# Editing a nanobody against 3-methylmercaptopropionyl-CoA ligase

Our target is a bacterial enzyme, 3-methylmercaptopropionyl-CoA ligase, possibly just one domain of it. The site we are looking at spans two strands, nearby loops and a helix near the end of the chain.

Here is the target: MIISGGENVYSAEVELALLKHPDIAMAAVVGAPDEKWGERVTALIVPKQGAALTEGEIQSHCRELLAGYKVPKTVLFEAALPLTPSGKVQKGPLRERLRHQ

And here is our starting nanobody: QVQLQESGGGLVQAGGSLRLSCAASGSSVSNNIIGWYRQAPGKEREFVATIFILGSTKYADSVKGRFTISRDNAKNTVYLQMNSLKPEDTAVYYCAVIRDGYPDTTSGVDYWGQGTQVTVSS

Predicted complex (target, then binder):
Amino acid sequence: MIISGGENVYSAEVELALLKHPDIAMAAVVGAPDEKWGERVTALIVPKQGAALTEGEIQSHCRELLAGYKVPKTVLFEAALPLTPSGKVQKGPLRERLRHQ
Amino acid sequence: QVQLQESGGGLVQAGGSLRLSCAASGSSVSNNIIGWYRQAPGKEREFVATIFILGSTKYADSVKGRFTISRDNAKNTVYLQMNSLKPEDTAVYYCAVIRDGYPDTTSGVDYWGQGTQVTVSS
Repeated sequence: MIISGGENVYSAEVELALLKHPDIAMAAVVGAPDEKWGERVTALIVPKQGAALTEGEIQSHCRELLAGYKVPKTVLFEAALPLTPSGKVQKGPLRERLRHQ
Repeated sequence: QVQLQESGGGLVQAGGSLRLSCAASGSSVSNNIIGWYRQAPGKEREFVATIFILGSTKYADSVKGRFTISRDNAKNTVYLQMNSLKPEDTAVYYCAVIRDGYPDTTSGVDYWGQGTQVTVSS
């Protein structure tokens, strides 16, 4: 659970919405430290091969499916995300890297 | 505005190694997707390697296992380590800032460096 601007945001709900986009191969949603929001809702996106995606497109997609405060404030693109042996995204390493930003 | 300056190019024998550097100013390399591209004579500029903001990397098939992209945030510099060089690696190498999730083409490039020549002789 992410607390952003005093609102509860559940990463799984945002991730499900993101994965409805046909050009997203993988998605993870985490909170990153933010002076304004406490936590900033941050989406980490692996596009499908050959897909062209922008932050604005991802945010517009989420706006159609989610309440505004759940829409990621930041979208980052990556080639891959770290996985557990069961195939789930490991969020610990991702949160650690975002804290360093 | 981000400015990029490549260095480290030169002439090398096949099988040799070079390390290219891309020094950035005007923005941090850790806040940008940075890539290397190359242009051989008579060809279009092509993707070589990308390092993403959280450190994941992507490589063209032709260089996988031979080239390694990395960065040093303290020096604000991205590197391309090129091992087992072949004559077909001869090109001008460019570093670039990429602003979207489209690193495999040149259309997603916001800023280019000036380029550094790499020549691999047999």

Numbering is sequential along each chain, without an antibody scheme. Every structure and effect you will hear about is a computed prediction, and none has been confirmed by experiment.

At the start, the nanobody's CDR2 lies against target residues 76 to 79, while its CDR3 meets the target loop from Q49 to T54. Each mutant is built on the best design so far, the current lead, and compared with it.

## 1. Positions 54 and 57

We begin with L54->K/T57->Y, which is predicted to be strongly deleterious. The binder's L54 packs against target L44, L76, E78 and R97, while T57 only grazes target A79. The model cannot place the mutant with confidence. Lysine probably suits that partly greasy pocket poorly, though the tyrosine may share the blame.

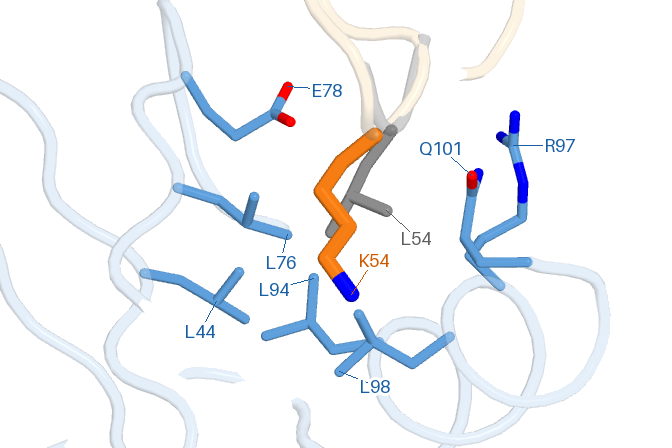
L54->K laid onto the earlier pose near target L44, L76, E78 and R97, with the old side chain gray, the new one orange and the target blue. Dashes in these pictures mark polar contacts in a single prediction; the text follows the consensus of the predictions, so the two can differ.

## 2. Positions 100 and 104

With D100->F/D104->M, the predicted effect is strongly negative. In CDR3, D100 rests on target T54 and D104 hydrogen-bonds to target Q49. Both become hydrophobic, and no reliable pose remains. This loop may prefer something polar, but we cannot separate the edits.

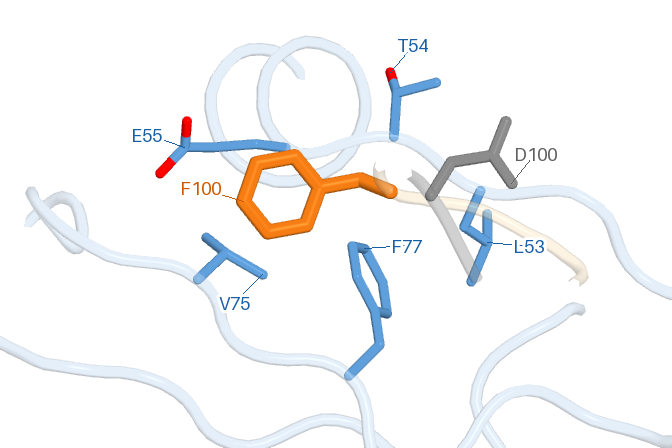
D100->F beside target L53, T54, E55 and F77.

## 3. Position 54

L54->I is predicted to bind far more weakly. Leucine fills the pocket by target L44 and L76, and its backbone hydrogen-bonds to target E78 and R97; isoleucine yields no trustworthy complex. The two are equally large and similarly greasy, but isoleucine branches next to the backbone. So shape seems to matter here.

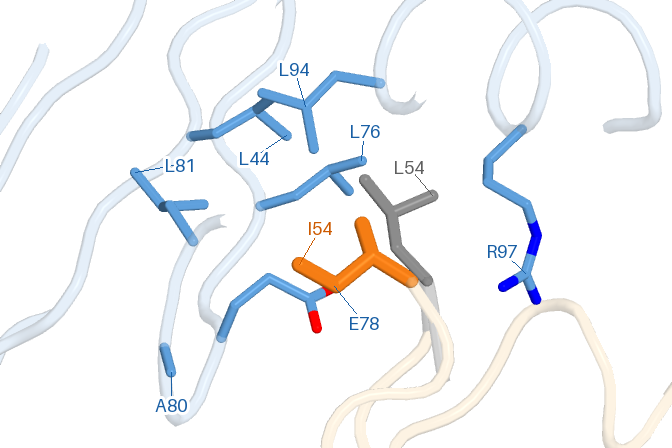
L54->I laid onto the earlier pose among target L44, L76, E78 and R97.

## 4. Positions 54 and 101

By the model, L54->E/G101->D is much less likely to bind. The pose becomes uncertain. Glutamate would bring a negative charge beside target E78, in place of leucine's packing. The binder's G101 makes a backbone hydrogen bond with target L53, and what aspartate does there is unresolved.

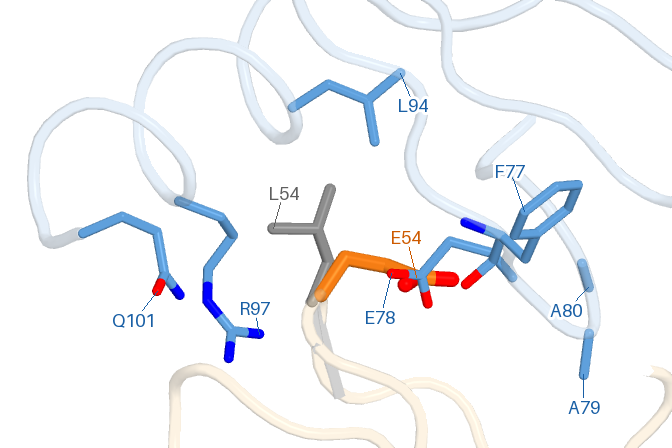
L54->E laid onto the earlier pose near target E78, L94 and R97.

## 5. Positions 101 and 104

G101->Y/D104->Y is predicted to be neutral. Y101 keeps glycine's backbone bond to target L53 and adds packing on target P47, A51 and F77. Y104, however, gives up aspartate's bond to target Q49 and finds no steady partner. Contacts also come and go elsewhere, so gains and losses may cancel. The current lead stays.

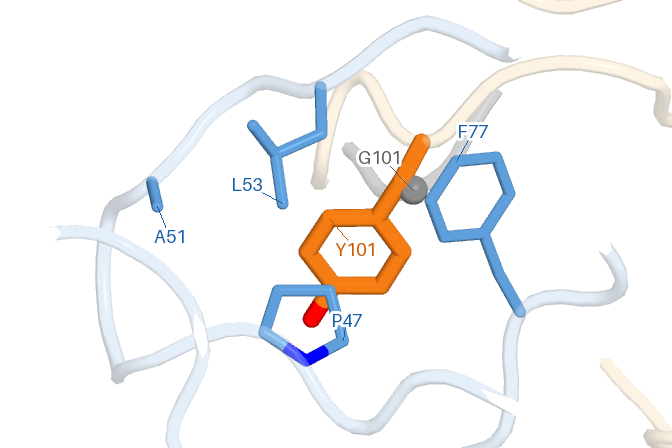
G101->Y with target P47, A51, L53 and F77.

## 6. Position 100

D100->N is computed to be favorable. Aspartate packs on target T54, whereas asparagine only brushes target L53, T54 and F77, and the binder's L54 loses touch with target L76. The contacts do not explain the gain. Perhaps shedding a negative charge near target E55 helps, with size and polarity preserved. We carry N100 forward in the current lead.

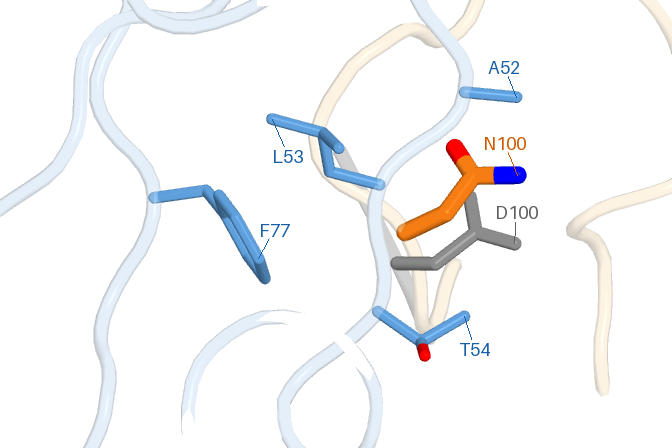
D100->N beside target A52, L53, T54 and F77.

## 7. Positions 52 and 100

For F52->W/N100->D, the model predicts much weaker binding. The binder's F52 lies on target F77, E78 and A79, and the mutant has no dependable pose. Notice that restoring D100 gives us the starting design, which does dock, plus one tryptophan. That points to W52, whose larger ring may not fit.

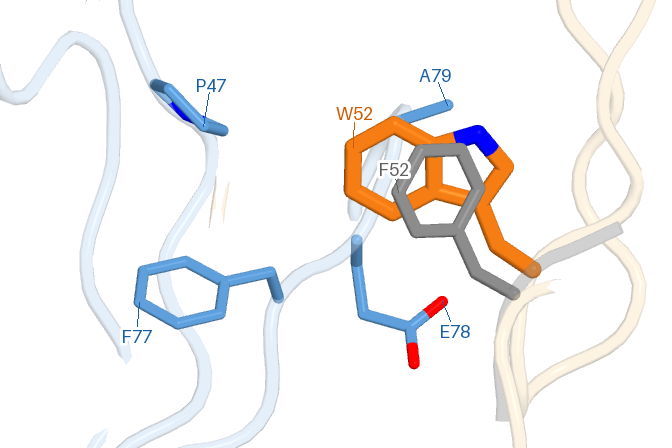
F52->W near target P47, F77, E78 and A79.

## 8. Positions 53 and 54

The pair I53->V/L54->R is computed to be highly unfavorable. The binder's I53 only skims target L76, E78 and Q101, while L54 is well packed. No convincing complex emerges. Arginine could in principle pair with target E78, but it would also put a long, charged chain by target L44 and R97, making it the likelier culprit.

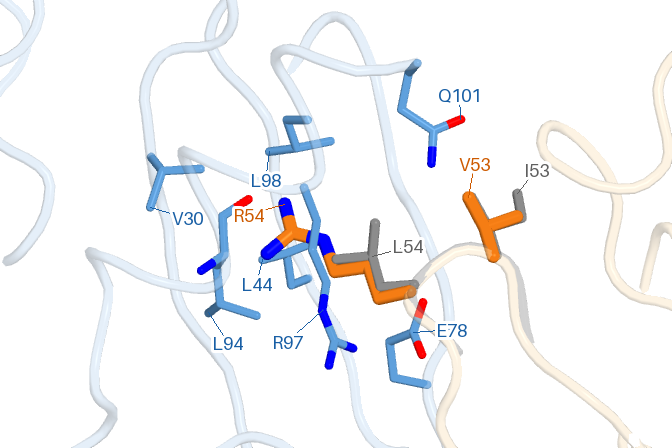
I53->V/L54->R laid onto the earlier pose near target L44, E78, L94, R97 and L98.

## 9. Positions 55 and 57

G55->R/T57->I is predicted to bind far more tightly. Locally, little happens: R55 grazes target E78 and Q101 where glycine grazed E78 and R97, and I57, like threonine, just reaches target A79.

Now look further out. In CDR1, S30 and N31 gain hydrogen bonds to target Q101. The binder's L54 regains target L76, though it loses its backbone bond to target R97. Arginine's positive charge may suit the nearby glutamate and the chain's end, helping the nanobody settle, but this mutant cannot divide the credit. Both edits join the current lead.

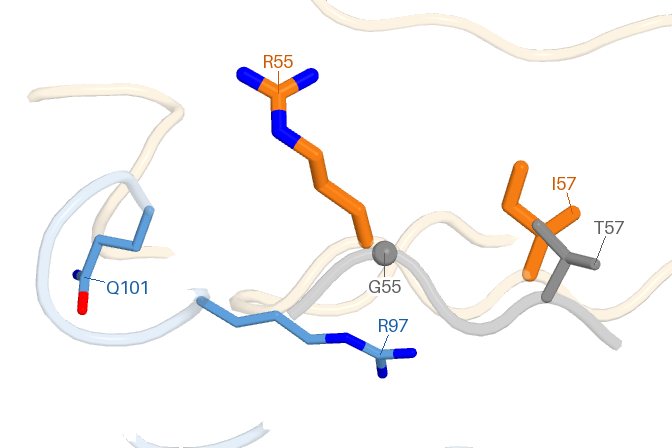
G55->R/T57->I with target R97 and Q101.

## 10. Positions 33 and 102

I33->F/Y102->F is predicted to be severely deleterious. In the current lead, I33 of CDR1 lightly touches target F77, and Y102 of CDR3 lies along target Q49, G50 and A51. The mutant cannot be reliably docked. Crowding at 33 or the missing hydroxyl at 102 could be responsible.

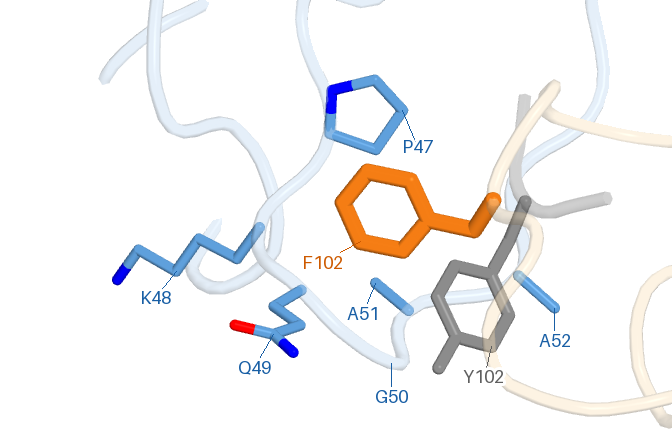
Y102->F beside the target loop from P47 to A52.

## 11. Position 98

The predicted effect of I98->V is negligible. Neither residue at this CDR3 position makes steady contact with the target, so trimming one carbon plausibly goes unnoticed. We keep isoleucine.

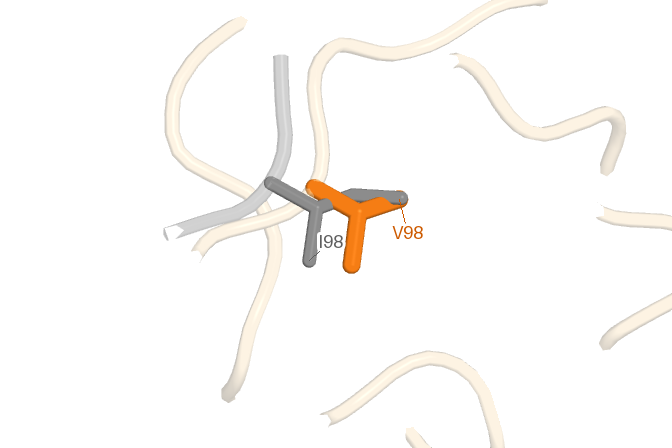
I98->V, with no target residue close enough to be drawn.

## 12. Positions 52 and 102

F52->V/Y102->M is far less likely to bind, by the model. Two aromatic rings go at once, one from target F77 to A79 and the other from target Q49 to A51, and no credible pose survives. Short valine and flexible methionine probably cannot replace those broad, flat surfaces, though either loss might suffice.

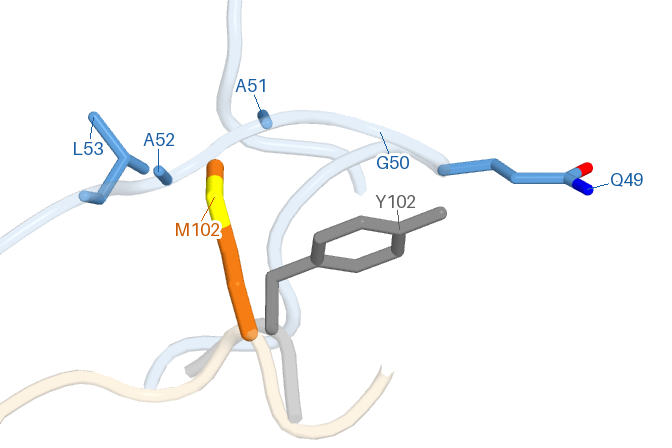
Y102->M laid onto the earlier pose along target Q49 to L53.

## 13. Positions 99 and 100

R99->K/N100->D is predicted to bind more weakly. Lysine loses arginine's light touch on target F77. At binder position 100, asparagine's packing on target A52 gives way to aspartate's on T54. This agrees with the preference for asparagine in mutant 6, although the lysine may contribute.

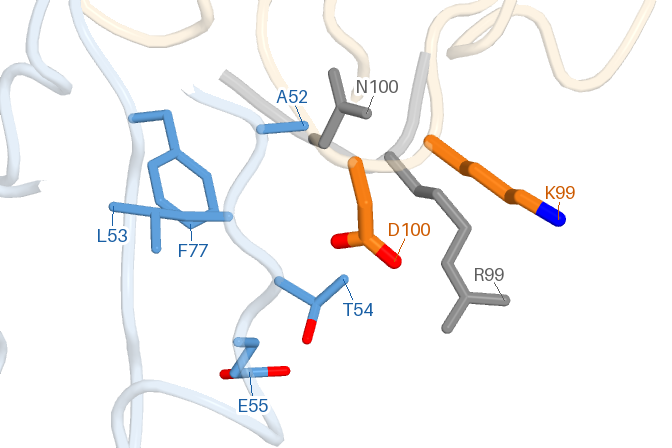
R99->K/N100->D near target A52, T54, E55 and F77.

## 14. Positions 57 and 100

I57->L/N100->Y has a large negative predicted effect. The binder's I57 is marginal against target A79, and N100 sits on target A52. Confidence in the pose is lost. As in mutant 2, an aromatic ring at 100 may be too bulky, but both times it comes with another edit.

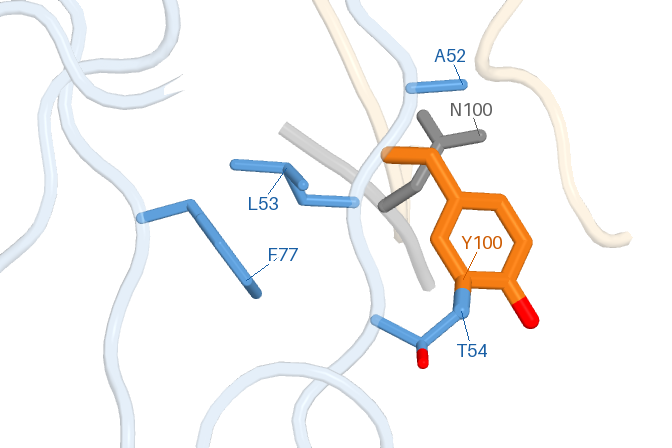
N100->Y beside target A52, L53, T54 and F77.

## 15. Positions 30 and 55

S30->F/R55->P is computed to be very unfavorable. F30 packs on target R97 and H100, and its backbone bond moves from target Q101 to R97. P55 grazes target E78 but no longer Q101. The binder's N31 also lets go of Q101, and L54 trades target L76 and L98 for L94. Despite new backbone bonds from the binder's I53, this shifted arrangement appears to be a poor exchange.

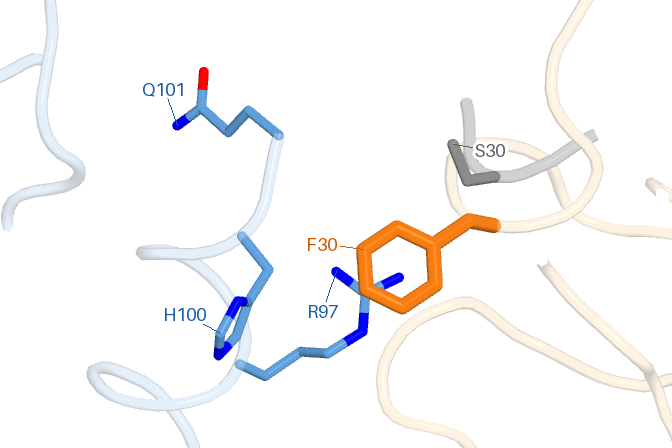
S30->F with target R97, H100 and Q101.

## 16. Positions 55 and 102

The model expects R55->G/Y102->D to bind much more weakly. D102 stays on the target loop and hydrogen-bonds to the backbone of G50 and A51, while the binder's D104 bonds to target Q49. But G55 no longer reaches target Q101, and the binder's N31, R71 and N73 all lose their bonds to it. Those losses, or the missing ring, seem to outweigh the gains.

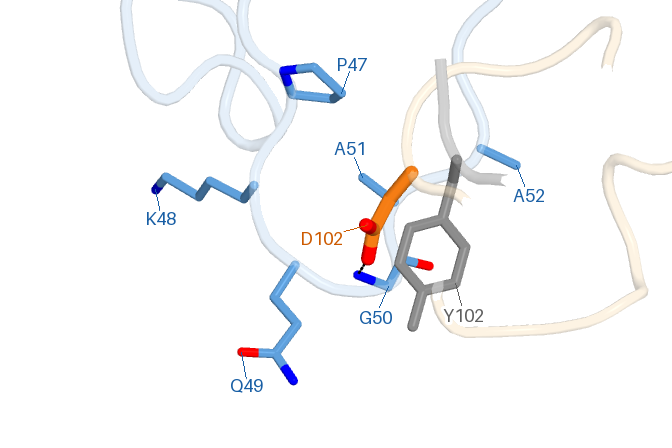
Y102->D beside the target loop from P47 to A52.

## 17. Positions 54 and 102

L54->R/Y102->L is predicted to be strongly deleterious. In the current lead, L54 nestles among target L44, L76, E78, R97 and L98, and Y102 covers target Q49 to A51. The mutant finds no secure placement. A charge among three leucines is a plausible cause, as is losing the tyrosine.

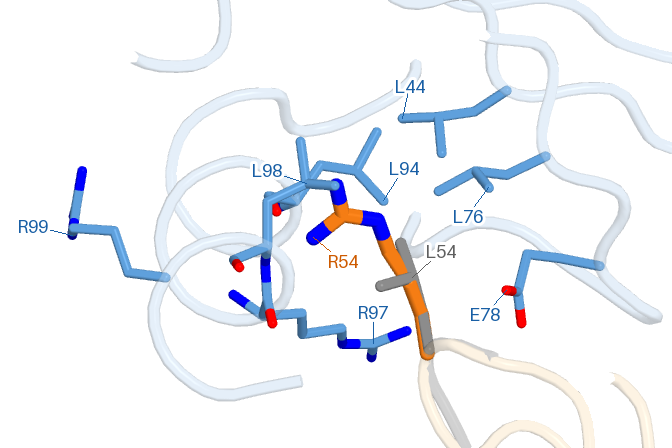
L54->R laid onto the earlier pose among target L44, L76, E78, R97 and L98.

## 18. Positions 100 and 102

With N100->D/Y102->D, binding becomes much less likely, by the model. Two acids replace the residues that pack on target Q49 to A52, leaving no reliable pose. Each aspartate appears in a docked complex elsewhere, in mutants 13 and 16. Together, alongside the binder's D104, they may concentrate too much negative charge.

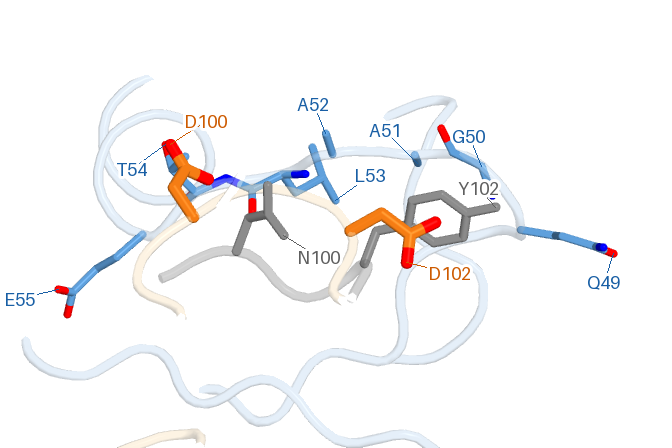
N100->D/Y102->D laid onto the earlier pose along target Q49 to E55.

## 19. Position 55

R55->S is predicted to bind far more weakly. Serine still grazes target E78 but does not reach Q101. The binder's Y102 picks up target P47, yet N31 and the framework residues R71 and N73 lose their bonds to target Q101. This single edit shows that arginine matters to the prediction despite its slight contacts, probably by supporting its neighbors' hold on Q101.

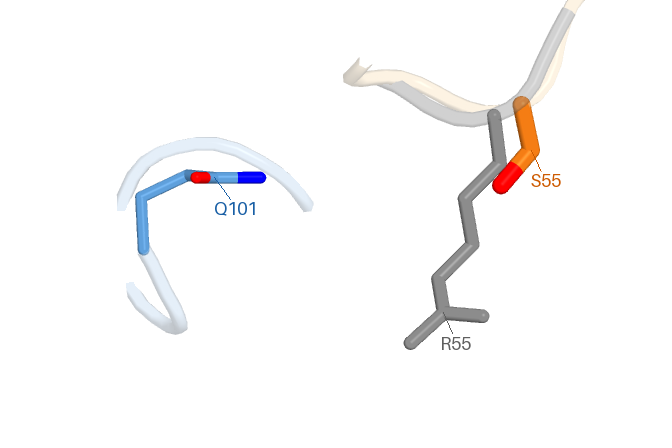
R55->S near target Q101.

## What this target asks of a binder

The best design is mutant 9, carrying G55->R/T57->I/D100->N. It is predicted to bind far more tightly than the start, with moderate confidence in the modelled interface.

Its sequence is: QVQLQESGGGLVQAGGSLRLSCAASGSSVSNNIIGWYRQAPGKEREFVATIFILRSIKYADSVKGRFTISRDNAKNTVYLQMNSLKPEDTAVYYCAVIRNGYPDTTSGVDYWGQGTQVTVSS

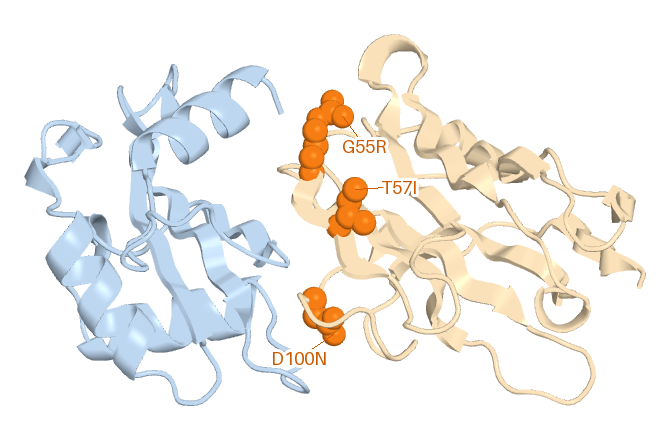
The whole final complex, with the target pale blue, the binder pale orange and side chains that differ from the start as orange spheres.

The predictions favor an interface centered on CDR2. They call for leucine at binder position 54, against target L44, L76 and L98; even isoleucine fares badly. Phenylalanine at 52 covers target F77 to A79, and the small, polar S56 hydrogen-bonds to target E78 and A79.

They also favor arginine at 55, which accompanies hydrogen bonds from the binder's S30, N31, R71 and N73 to target Q101. Q101 ends the modelled chain, so these bonds could differ in a longer protein. The contribution of I57 is never isolated.

In CDR3, the model prefers neutral asparagine to aspartate at 100, and binder position 101 supplies a backbone bond to target L53. Tyrosine at 102 is the safest choice against target Q49 to A51, though it is never edited alone.

Finally, the predictions advise against charge or early branching at 54, a larger or smaller side chain at 52, glycine, serine or proline at 55, and bulky rings at 100 or added acids in CDR3. Several of these warnings rest on paired edits, so the firmest guidance is to keep L54, R55 and N100.